Side-chain edits in a minibinder against a Methylosinus VapC toxin

A binder for this site had to cover exposed hydrophobic side chains on a largely helical surface while accommodating the acidic and basic groups around them. Burying nonpolar surface is generally favorable, but removing water from a charge is costly unless another polar group takes its place. The target was a type II toxin-antitoxin system VapC family toxin from an unclassified Methylosinus, and the binder had 70 residues. All structures and outcomes described here were computed, and none was tested in the laboratory.

Target sequence: MTIKGYLDANIFILAFERQGPVSDCARSVFDLVNERGAVAVISELLVAELLVHPIRKGDDRLAAVYSELLGSPTGFETRPIDRQVLVEAARQRAIRGKTKLPDAIHVATARLHACRAFVTADRKLEVAMDLESIDLGPHTVEAIRALA

Starting binder sequence: EEEEKEEEVKRIIPFLALLAAVLLPNPDGGKPSEDRIKFVRRFFKFYAKRLKERGIDFDYEKAFEEFKKQ

Co-folded model of the target and the binder:
């Protein structure tokens, strides 16, 4: 079975806008998704998160890359922020009072769409008990595959 | 069904062109790293495979080299 992994905005920014070893790790996660080794689940919230910087800089082409990538019919499951997601996000915040609403929406989306992994560069993010938080690094792809 | 497949296919090549235009030039004034160039080329390769699954031959190597020159 191909597992589902959730990707946050930092993975996209590192892969598409940065250079260096951490960005290489982020790019390897995209290779795994493109090869159909895992299904990437993401939230429509990522649109708002990813477009801030390109819009501020007037970088219409980068904004278009993100818009097309998030709407891609292959490899990516882009999920809406519907009422079910919002109720779950509220539950997450009730349990973990320090969790900001955007993070709670990401965790809620990952949980409701059967993600086994939550791939993040943000070590401060707390995730649900049934969801494996995987730090971005040289072992990230191997860790995702091990959850299959 | 046929319309959905055709719409998906129509979006792939323009997306690859856009990706190359954005990622291959480095707006920070430096040249993109070799790993970044390879990353974009892998996108071309993988998406060409998806076109081939739909019966469309796309010479991604030629297309990538043409976009890289820009």
């Amino acid at each position: 079975m191909t597992i589902k992994g959730y990707l946050d905005a930092n993975i996209f920014i590192l892969a598409f806008e940065r250079q260096g070893p951490v960005s290489d790790c982020a790019r390897s996660v995209f290779d795994l998704v493109n090869e159909r080794g895992a299904v990437a689940v993401i939230s429509e919230l990522l649109v708002a998160e990813l477009l801030v910087h390109p819009i501020r800089k007037g970088d219409d082409r980068l904004a278009a890359v993100y818009s097309e990538l998030l709407g891609s019919p292959t490899g990516f499951e882009t999920r809406p922020i519907d009422r079910q997601v919002l109720v779950e996000a509220a539950r997450q915040r009730a349990i973990r009072g320090k969790t900001k609403l955007p993070d709670a929406i990401h965790v809620a989306t990952a949980r409701l769409h059967a993600c086994r992994a939550f791939v993040t560069a943000d070590r401060k993010l707390e995730v649900a008990m049934d969801l494996e938080s995987i730090d971005l690094g040289p072992h990230t792809v191997e860790a995702i595959r091990a959850l299959a | 069904e046929e319309e959905e497949k055709e719409e998906e296919v129509k979006r792939i090549i323009p997306f690859l062109a856009l990706l190359a235009a954005v990622l291959l030039p480095n707006p920070d004034g430096g040249k993109p790293s070799e790993d970044r160039i390879k990353f974009v080329r892998r996108f071309f390769k993988f998406y060409a495979k998806r076109l081939k699954e739909r019966g469309i031959d796309f010479d991604y190597e030629k297309a990538f080299e043409e976009f890289k020159k820009q």

In the starting model, the binder's first helix laid F15, L18, L19, V22 and L23 across a patch including target F16, V65 and L69, and its R11 paired with target E68. The second helix brought F39 and F43 against target F16 and ran past target D24, R27, D31 and N34. Each design was made from, and compared with, the best so far, called the working design. Edited residues always belong to the binder.

The first design, L18→I with F46→L, was predicted to bind much worse. L18 had rested on target R61, A64 and V65, and F46 on target N34 and E35, whereas the replacements only grazed the surface. The salt bridge from binder E53 to target R36 also disappeared. Looser contact on both helices may explain the result, but neither edit could be blamed alone, and the starting design was retained.

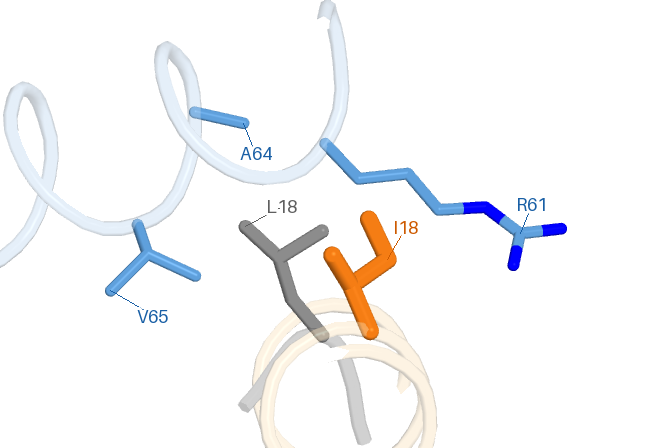
L18→I near target R61, A64 and V65, with the old side chain in gray, the new one in orange and target residues in blue. The close-ups each come from a single predicted structure, whose polar contacts are dashed; a bond that most other predictions lack is treated as absent in the text.

With D35→S, R42→N and R50→Y, predicted binding was stronger. D35 had placed a negative charge beside target D24, while the small, neutral serine hydrogen-bonded to both D24 and R27. N42 exchanged a salt bridge with target D31 for a hydrogen bond. Y50 gave up a hydrogen bond to the backbone of target N34, but settled against target P73 and removed a positive charge near target R36. Relief of repulsion at both ends of the helix probably helped, and this became the working design.

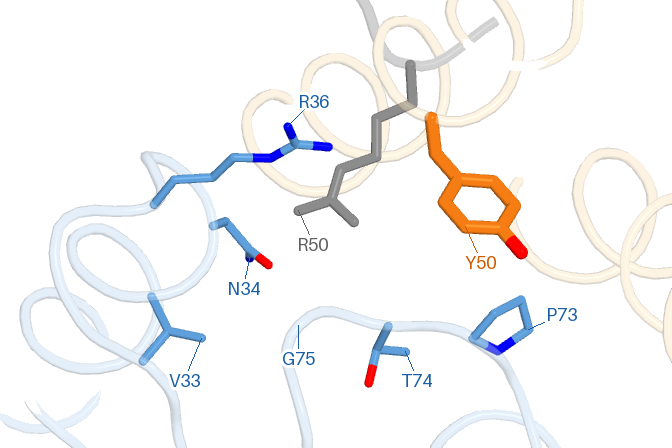
R50→Y beside target N34, R36, P73 and T74.

The combination F15→V, N42→Y and F43→S was expected to give a much weaker binder. No reliable binding arrangement emerged, so the new contacts were unknown. F15 had covered target V65, E68 and L69, F43 had met target F16, N34 and L69, and N42 had bonded to target D31. Removing both rings plausibly left too little nonpolar surface facing the patch, though the tyrosine may also have contributed.

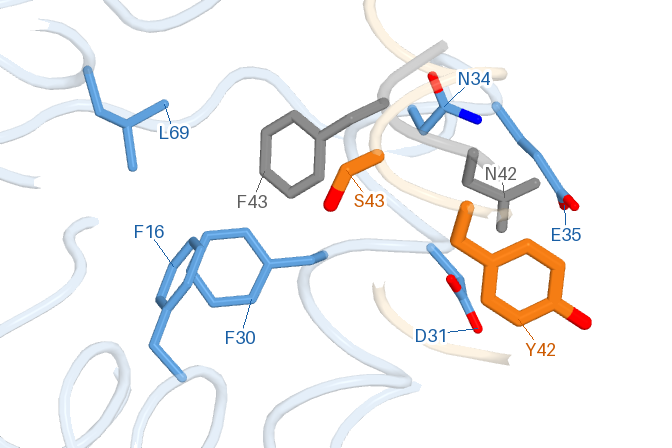
N42→Y and F43→S with target F16, F30, D31, N34 and L69.

L18→D with R36→T left predicted binding about the same. The aspartate lost leucine's contacts with target A64 and V65 but formed a salt bridge with target R61. Binder R36 had lain against target R27, like charge to like charge, and threonine made a hydrogen bond there instead. Better charge matching may have offset reduced nonpolar contact, since binder V22 also left target V65. The edits were not adopted.

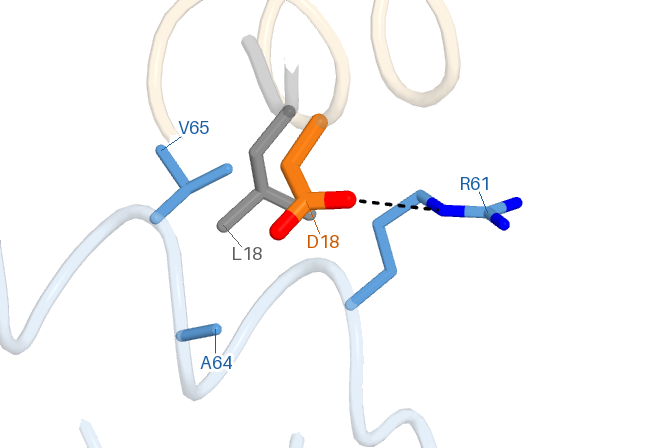
L18→D alongside target R61, A64 and V65.

For L23→Q, N42→Y and F46→Y, the predicted effect was strongly negative. The model could not place this binder with confidence. Glutamine put a polar amide where L23 had touched target F16, and tyrosine replaced the compact N42 that bonded to target D31. F46, previously against target N34, R36, T74 and G75, gained a hydroxyl. N42→Y had now appeared in two unfavorable designs, making it a suspect without isolating it.

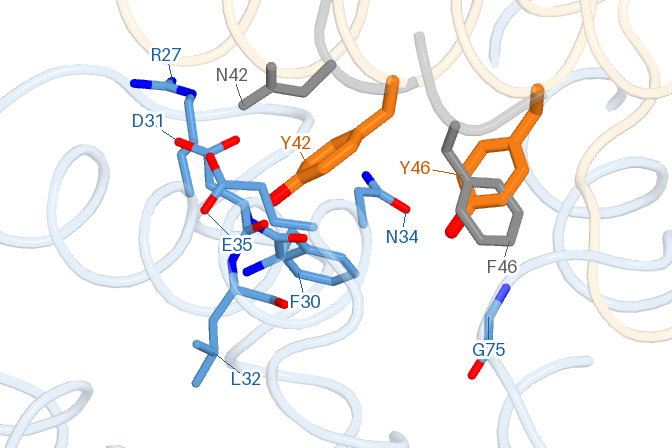
F46→Y and N42→Y near target D31, N34 and E35, with the variant laid onto the earlier design's pose.

F46→Y with K49→L made little difference to predicted binding. Tyrosine stayed on target N34 and reached E35 in place of R36, T74 and G75. Leucine removed the positive charge that K49 had held near target R36, but found no lasting partner. The working design stood, and the tolerance of Y46 here suggested that the other edits accounted for the preceding loss.

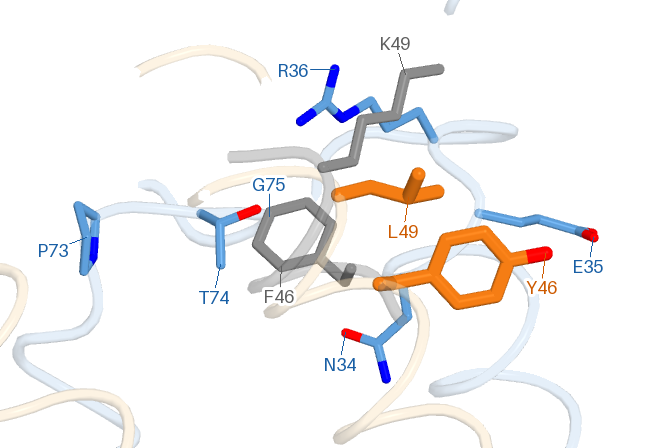
F46→Y and K49→L near target N34, E35, R36 and T74.

The design carrying L19→I, L23→F and S33→A was predicted to bind worse. I19 lost leucine's contact with target F16 and only brushed V65. F23 kept target F16 and extended to L62 and V65, while A33, in the loop, lost serine's faint contact with target Q19 and R27. Isoleucine branches close to the backbone and may have lacked the reach needed at 19, a loss the broader contact at 23 apparently did not repay.

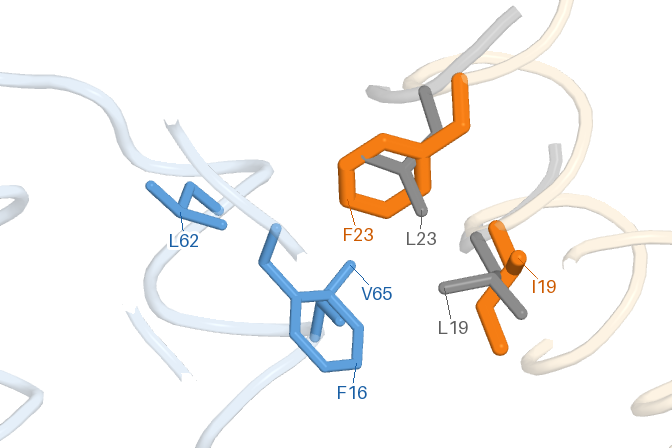
L23→F and L19→I with target F16, L62 and V65.

S35→Y, F39→A and N42→K together were predicted to impair binding severely. No dependable complex was obtained. F39 had lain against target A15, F16, R27 and F30, a space that a methyl group could hardly fill. The other edits put much larger side chains where S35 had bonded to target D24 and R27, and N42 to target D31. A cavity, crowding or both could have been responsible.

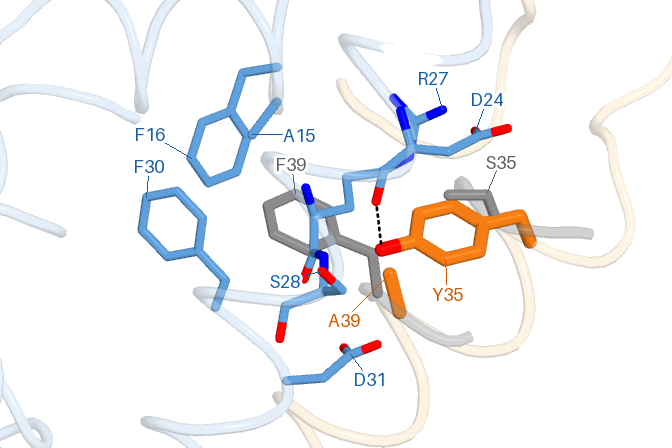
S35→Y and F39→A among target F16, D24, R27 and F30.

Predicted binding was much weaker with L19→R, F46→H and K49→Q. The binder's position was left uncertain. Arginine introduced a charge where L19 had met the ring of target F16, a likely penalty in nonpolar surroundings. The changes at 46 and 49, formerly near target N34 and R36, could not be assessed separately.

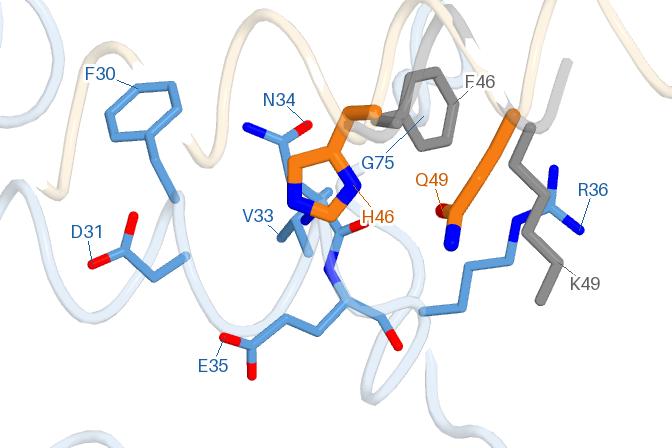
F46→H and K49→Q near target N34, E35 and R36, with the variant superimposed on the earlier design's pose.

L18→D, L23→M, F39→M and R54→K were together predicted to improve binding. D18 again traded contact with target A64 and V65 for a salt bridge to R61. M23 stayed on target F16, and M39 kept F16, R27 and F30 while losing A15. Position 54 had no steady partner before or after. Flexible methionines may have fitted around target F16 more easily, though no edit was isolated. All four entered the working design.

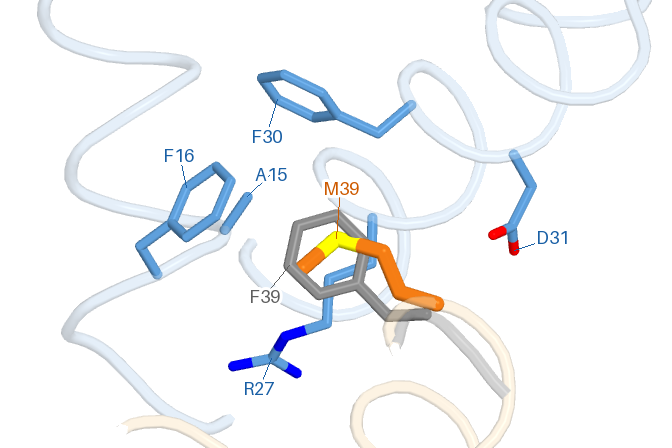
F39→M against target A15, F16, R27 and F30.

F15→L with Y50→I was predicted to bind about equally well. Leucine met the same target residues as phenylalanine, V65, E68 and L69, suggesting that position 15 did not require a ring. Position 50 exchanged a marginal contact with target P73 for an equally slight one with target R36. Neither edit was carried forward.

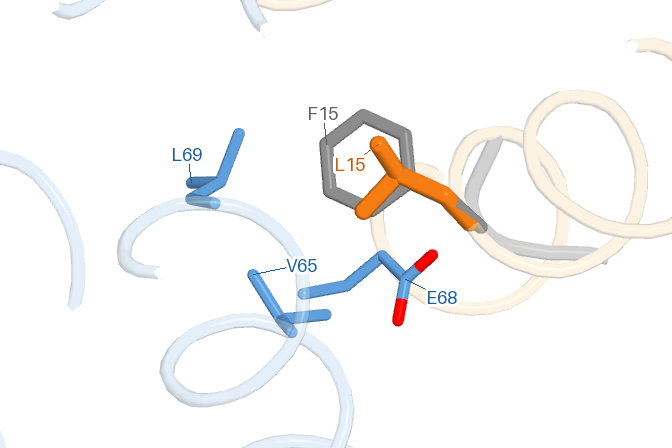
F15→L facing target V65, E68 and L69.

F15→W, L19→F, R36→L and N42→H gave what was expected to be a weaker binder. The larger rings at 15 and 19 kept their partners, and W15 added a hydrogen bond to the backbone of target V65. However, L36 lost arginine's hydrogen bond to the backbone of target R18, and H42 retained only the bond to target E35 where N42 had also bonded to D31. Those losses, or added bulk on the first helix, may have outweighed the gain.

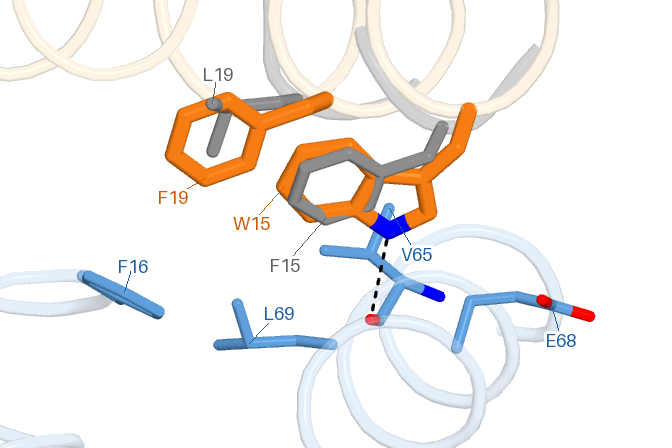
F15→W and L19→F beside target F16, V65, E68 and L69.

The predicted effect of D18→E, L19→V and S35→Q was negative. Glutamate preserved the salt bridge with target R61. Valine kept target V65 but, like isoleucine earlier, missed F16. Glutamine still lay against target D24 and R27, yet hydrogen-bonded to D31 instead of to them. The changes at 19 and 35 therefore seemed the likelier causes.

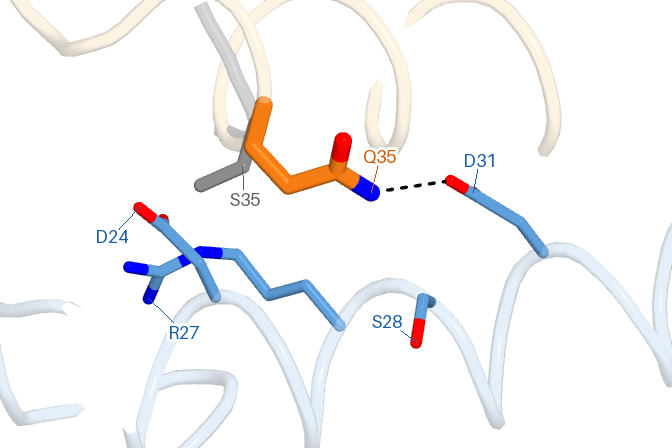
S35→Q near target D24, R27 and D31.

With S35→D, Y50→L and E53→F, the binder was predicted to bind far worse. Position 35 lost its hydrogen bonds and all steady contact, perhaps because the restored carboxylate was repelled by target D24. L50 moved from tyrosine's light contact with target P73 to N34 and T74. F53 touched target E35 and R36 but could not replace glutamate's salt bridge with the latter. Polar pairings were thus lost at both ends of the second helix.

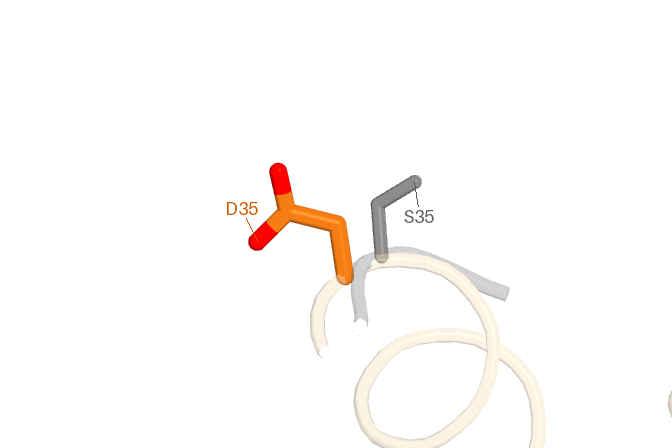
S35→D with the old binder laid onto the new pose, and no target residue close enough to be drawn.

S35→P, R36→Y and N42→Q were predicted to weaken binding greatly. The model settled on no credible complex. Proline lacked the hydroxyl that suited target D24 and R27, tyrosine replaced the arginine bonded to the backbone of target R18, and glutamine lengthened the side chain bonded to target D31 and E35. The combined changes probably disrupted this polar network.

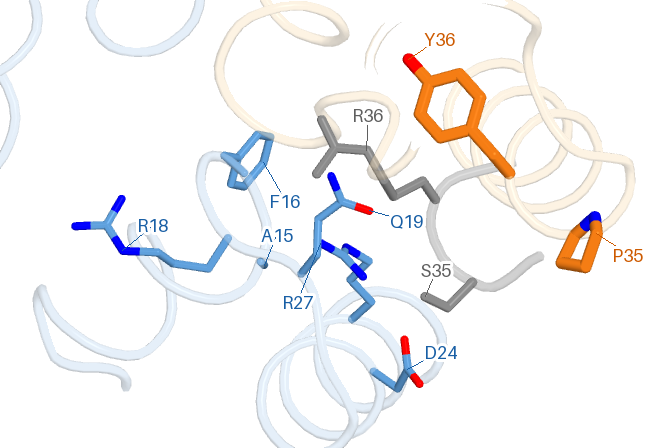
R36→Y and S35→P near target R18, D24 and R27, with the variant laid onto the earlier design's pose.

The pair L19→K and K38→G was expected to make a much weaker binder. Its placement was again unresolved. Lysine put a charge where leucine had contacted target F16 and V65, recalling the earlier arginine. Glycine removed the contact of K38 with target D31 and, being a poor helix former, may also have loosened the second helix.

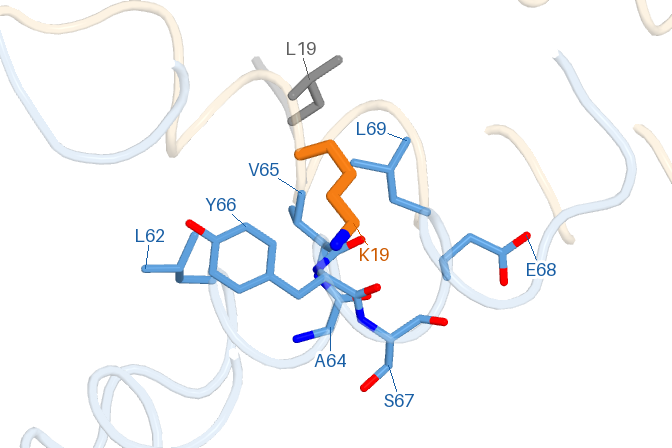
L19→K near target L62, V65, E68 and L69, with the variant superimposed on the earlier design's pose.

F46→A with K49→R was predicted to bind better. Alanine kept contact with target N34 and T74, losing only G75. Whereas K49 had no steady partner, R49 hydrogen-bonded to the backbone of target N34 and lay against target R36 despite their like charges. Binder F43 also reached target F76, and binder Y47 gained a hydrogen bond to target E68. Less bulk at 46 may have let the helix seat more closely, although the edits were not separated. This became the working design.

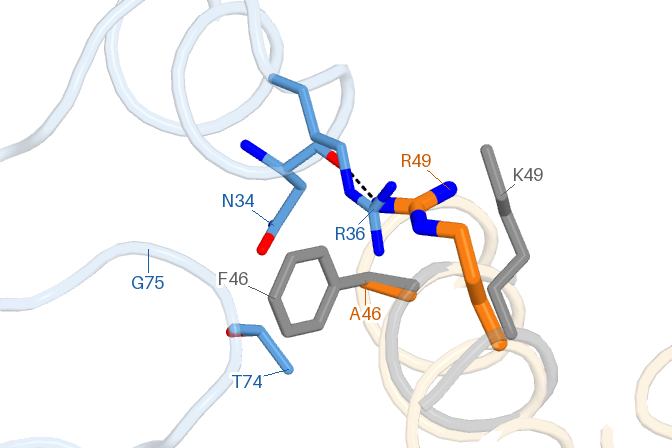
F46→A and K49→R with target N34, R36, T74 and G75.

For D18→L, M39→A, N42→Q and R49→H, predicted binding was far weaker. The binder adopted a different pose. L18 left target R61 for F30, D31 and N34, while H49 moved from target N34 and R36 to R61. A39 left target F16, R27 and F30 and merely skimmed E68, and Q42 lost the bonds to target D31 and E35. Removing several anchors at once probably let the binder reorient.

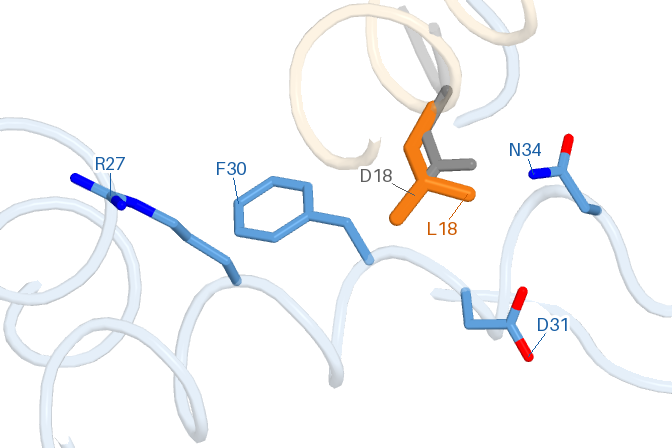
D18→L near target R27, F30, D31 and N34, with the old binder laid onto the new pose.

F15→D, S35→P, K38→R and F43→L were predicted to impair binding greatly. D15 replaced contact against target V65 and E68 with a negative charge beside E68. P35 lost serine's hydrogen bonds, and L43 only grazed target N34 and T74 where phenylalanine had reached F16, F30, L69 and F76. The salt bridges of binder R11 and D18 also broke. A new one between binder R38 and target D31 apparently could not compensate.

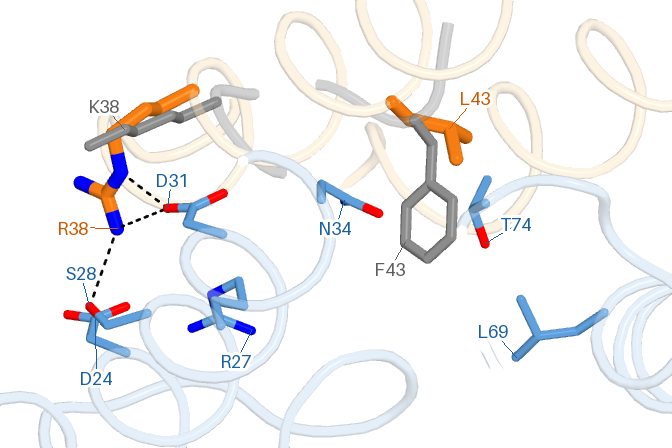
F43→L and K38→R with target D31, N34, L69 and T74.

The best design overall was the one completed by F46→A and K49→R, which also carried L18→D, L23→M, D35→S, F39→M, R42→N, R50→Y and R54→K. It was predicted to bind far better than the starting design, with a confidently modelled interface.

Final binder sequence: EEEEKEEEVKRIIPFLADLAAVMLPNPDGGKPSESRIKMVRNFFKAYARYLKEKGIDFDYEKAFEEFKKQ

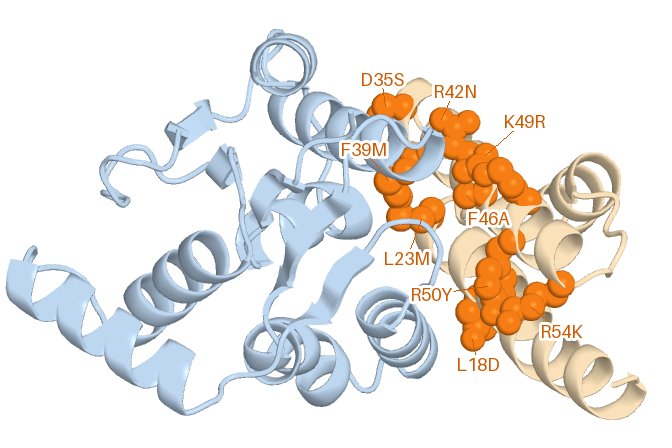
The whole final complex, with the target in pale blue, the binder in pale orange and side chains that differ from the start as orange spheres.

The predictions favored a hydrophobic center bordered by well-matched polar groups, although every preference was inferred from edits made in combination. Around target F16, F30 and V65, they favored leucine at binder position 19, methionine at 23 and 39, phenylalanine at 43, and phenylalanine or leucine at 15. At the border, they favored serine at 35 for target D24 and R27, asparagine at 42 for target D31 and E35, and alanine at 46 together with arginine at 49 near target N34. Binder R11, D18 and E53 supplied opposite charges for target E68, R61 and R36. The predictions argued against charges at 15 or 19, branching near the backbone at 19, alanine at 39, a smaller side chain at 43, and an acid, proline or bulky residue at 35.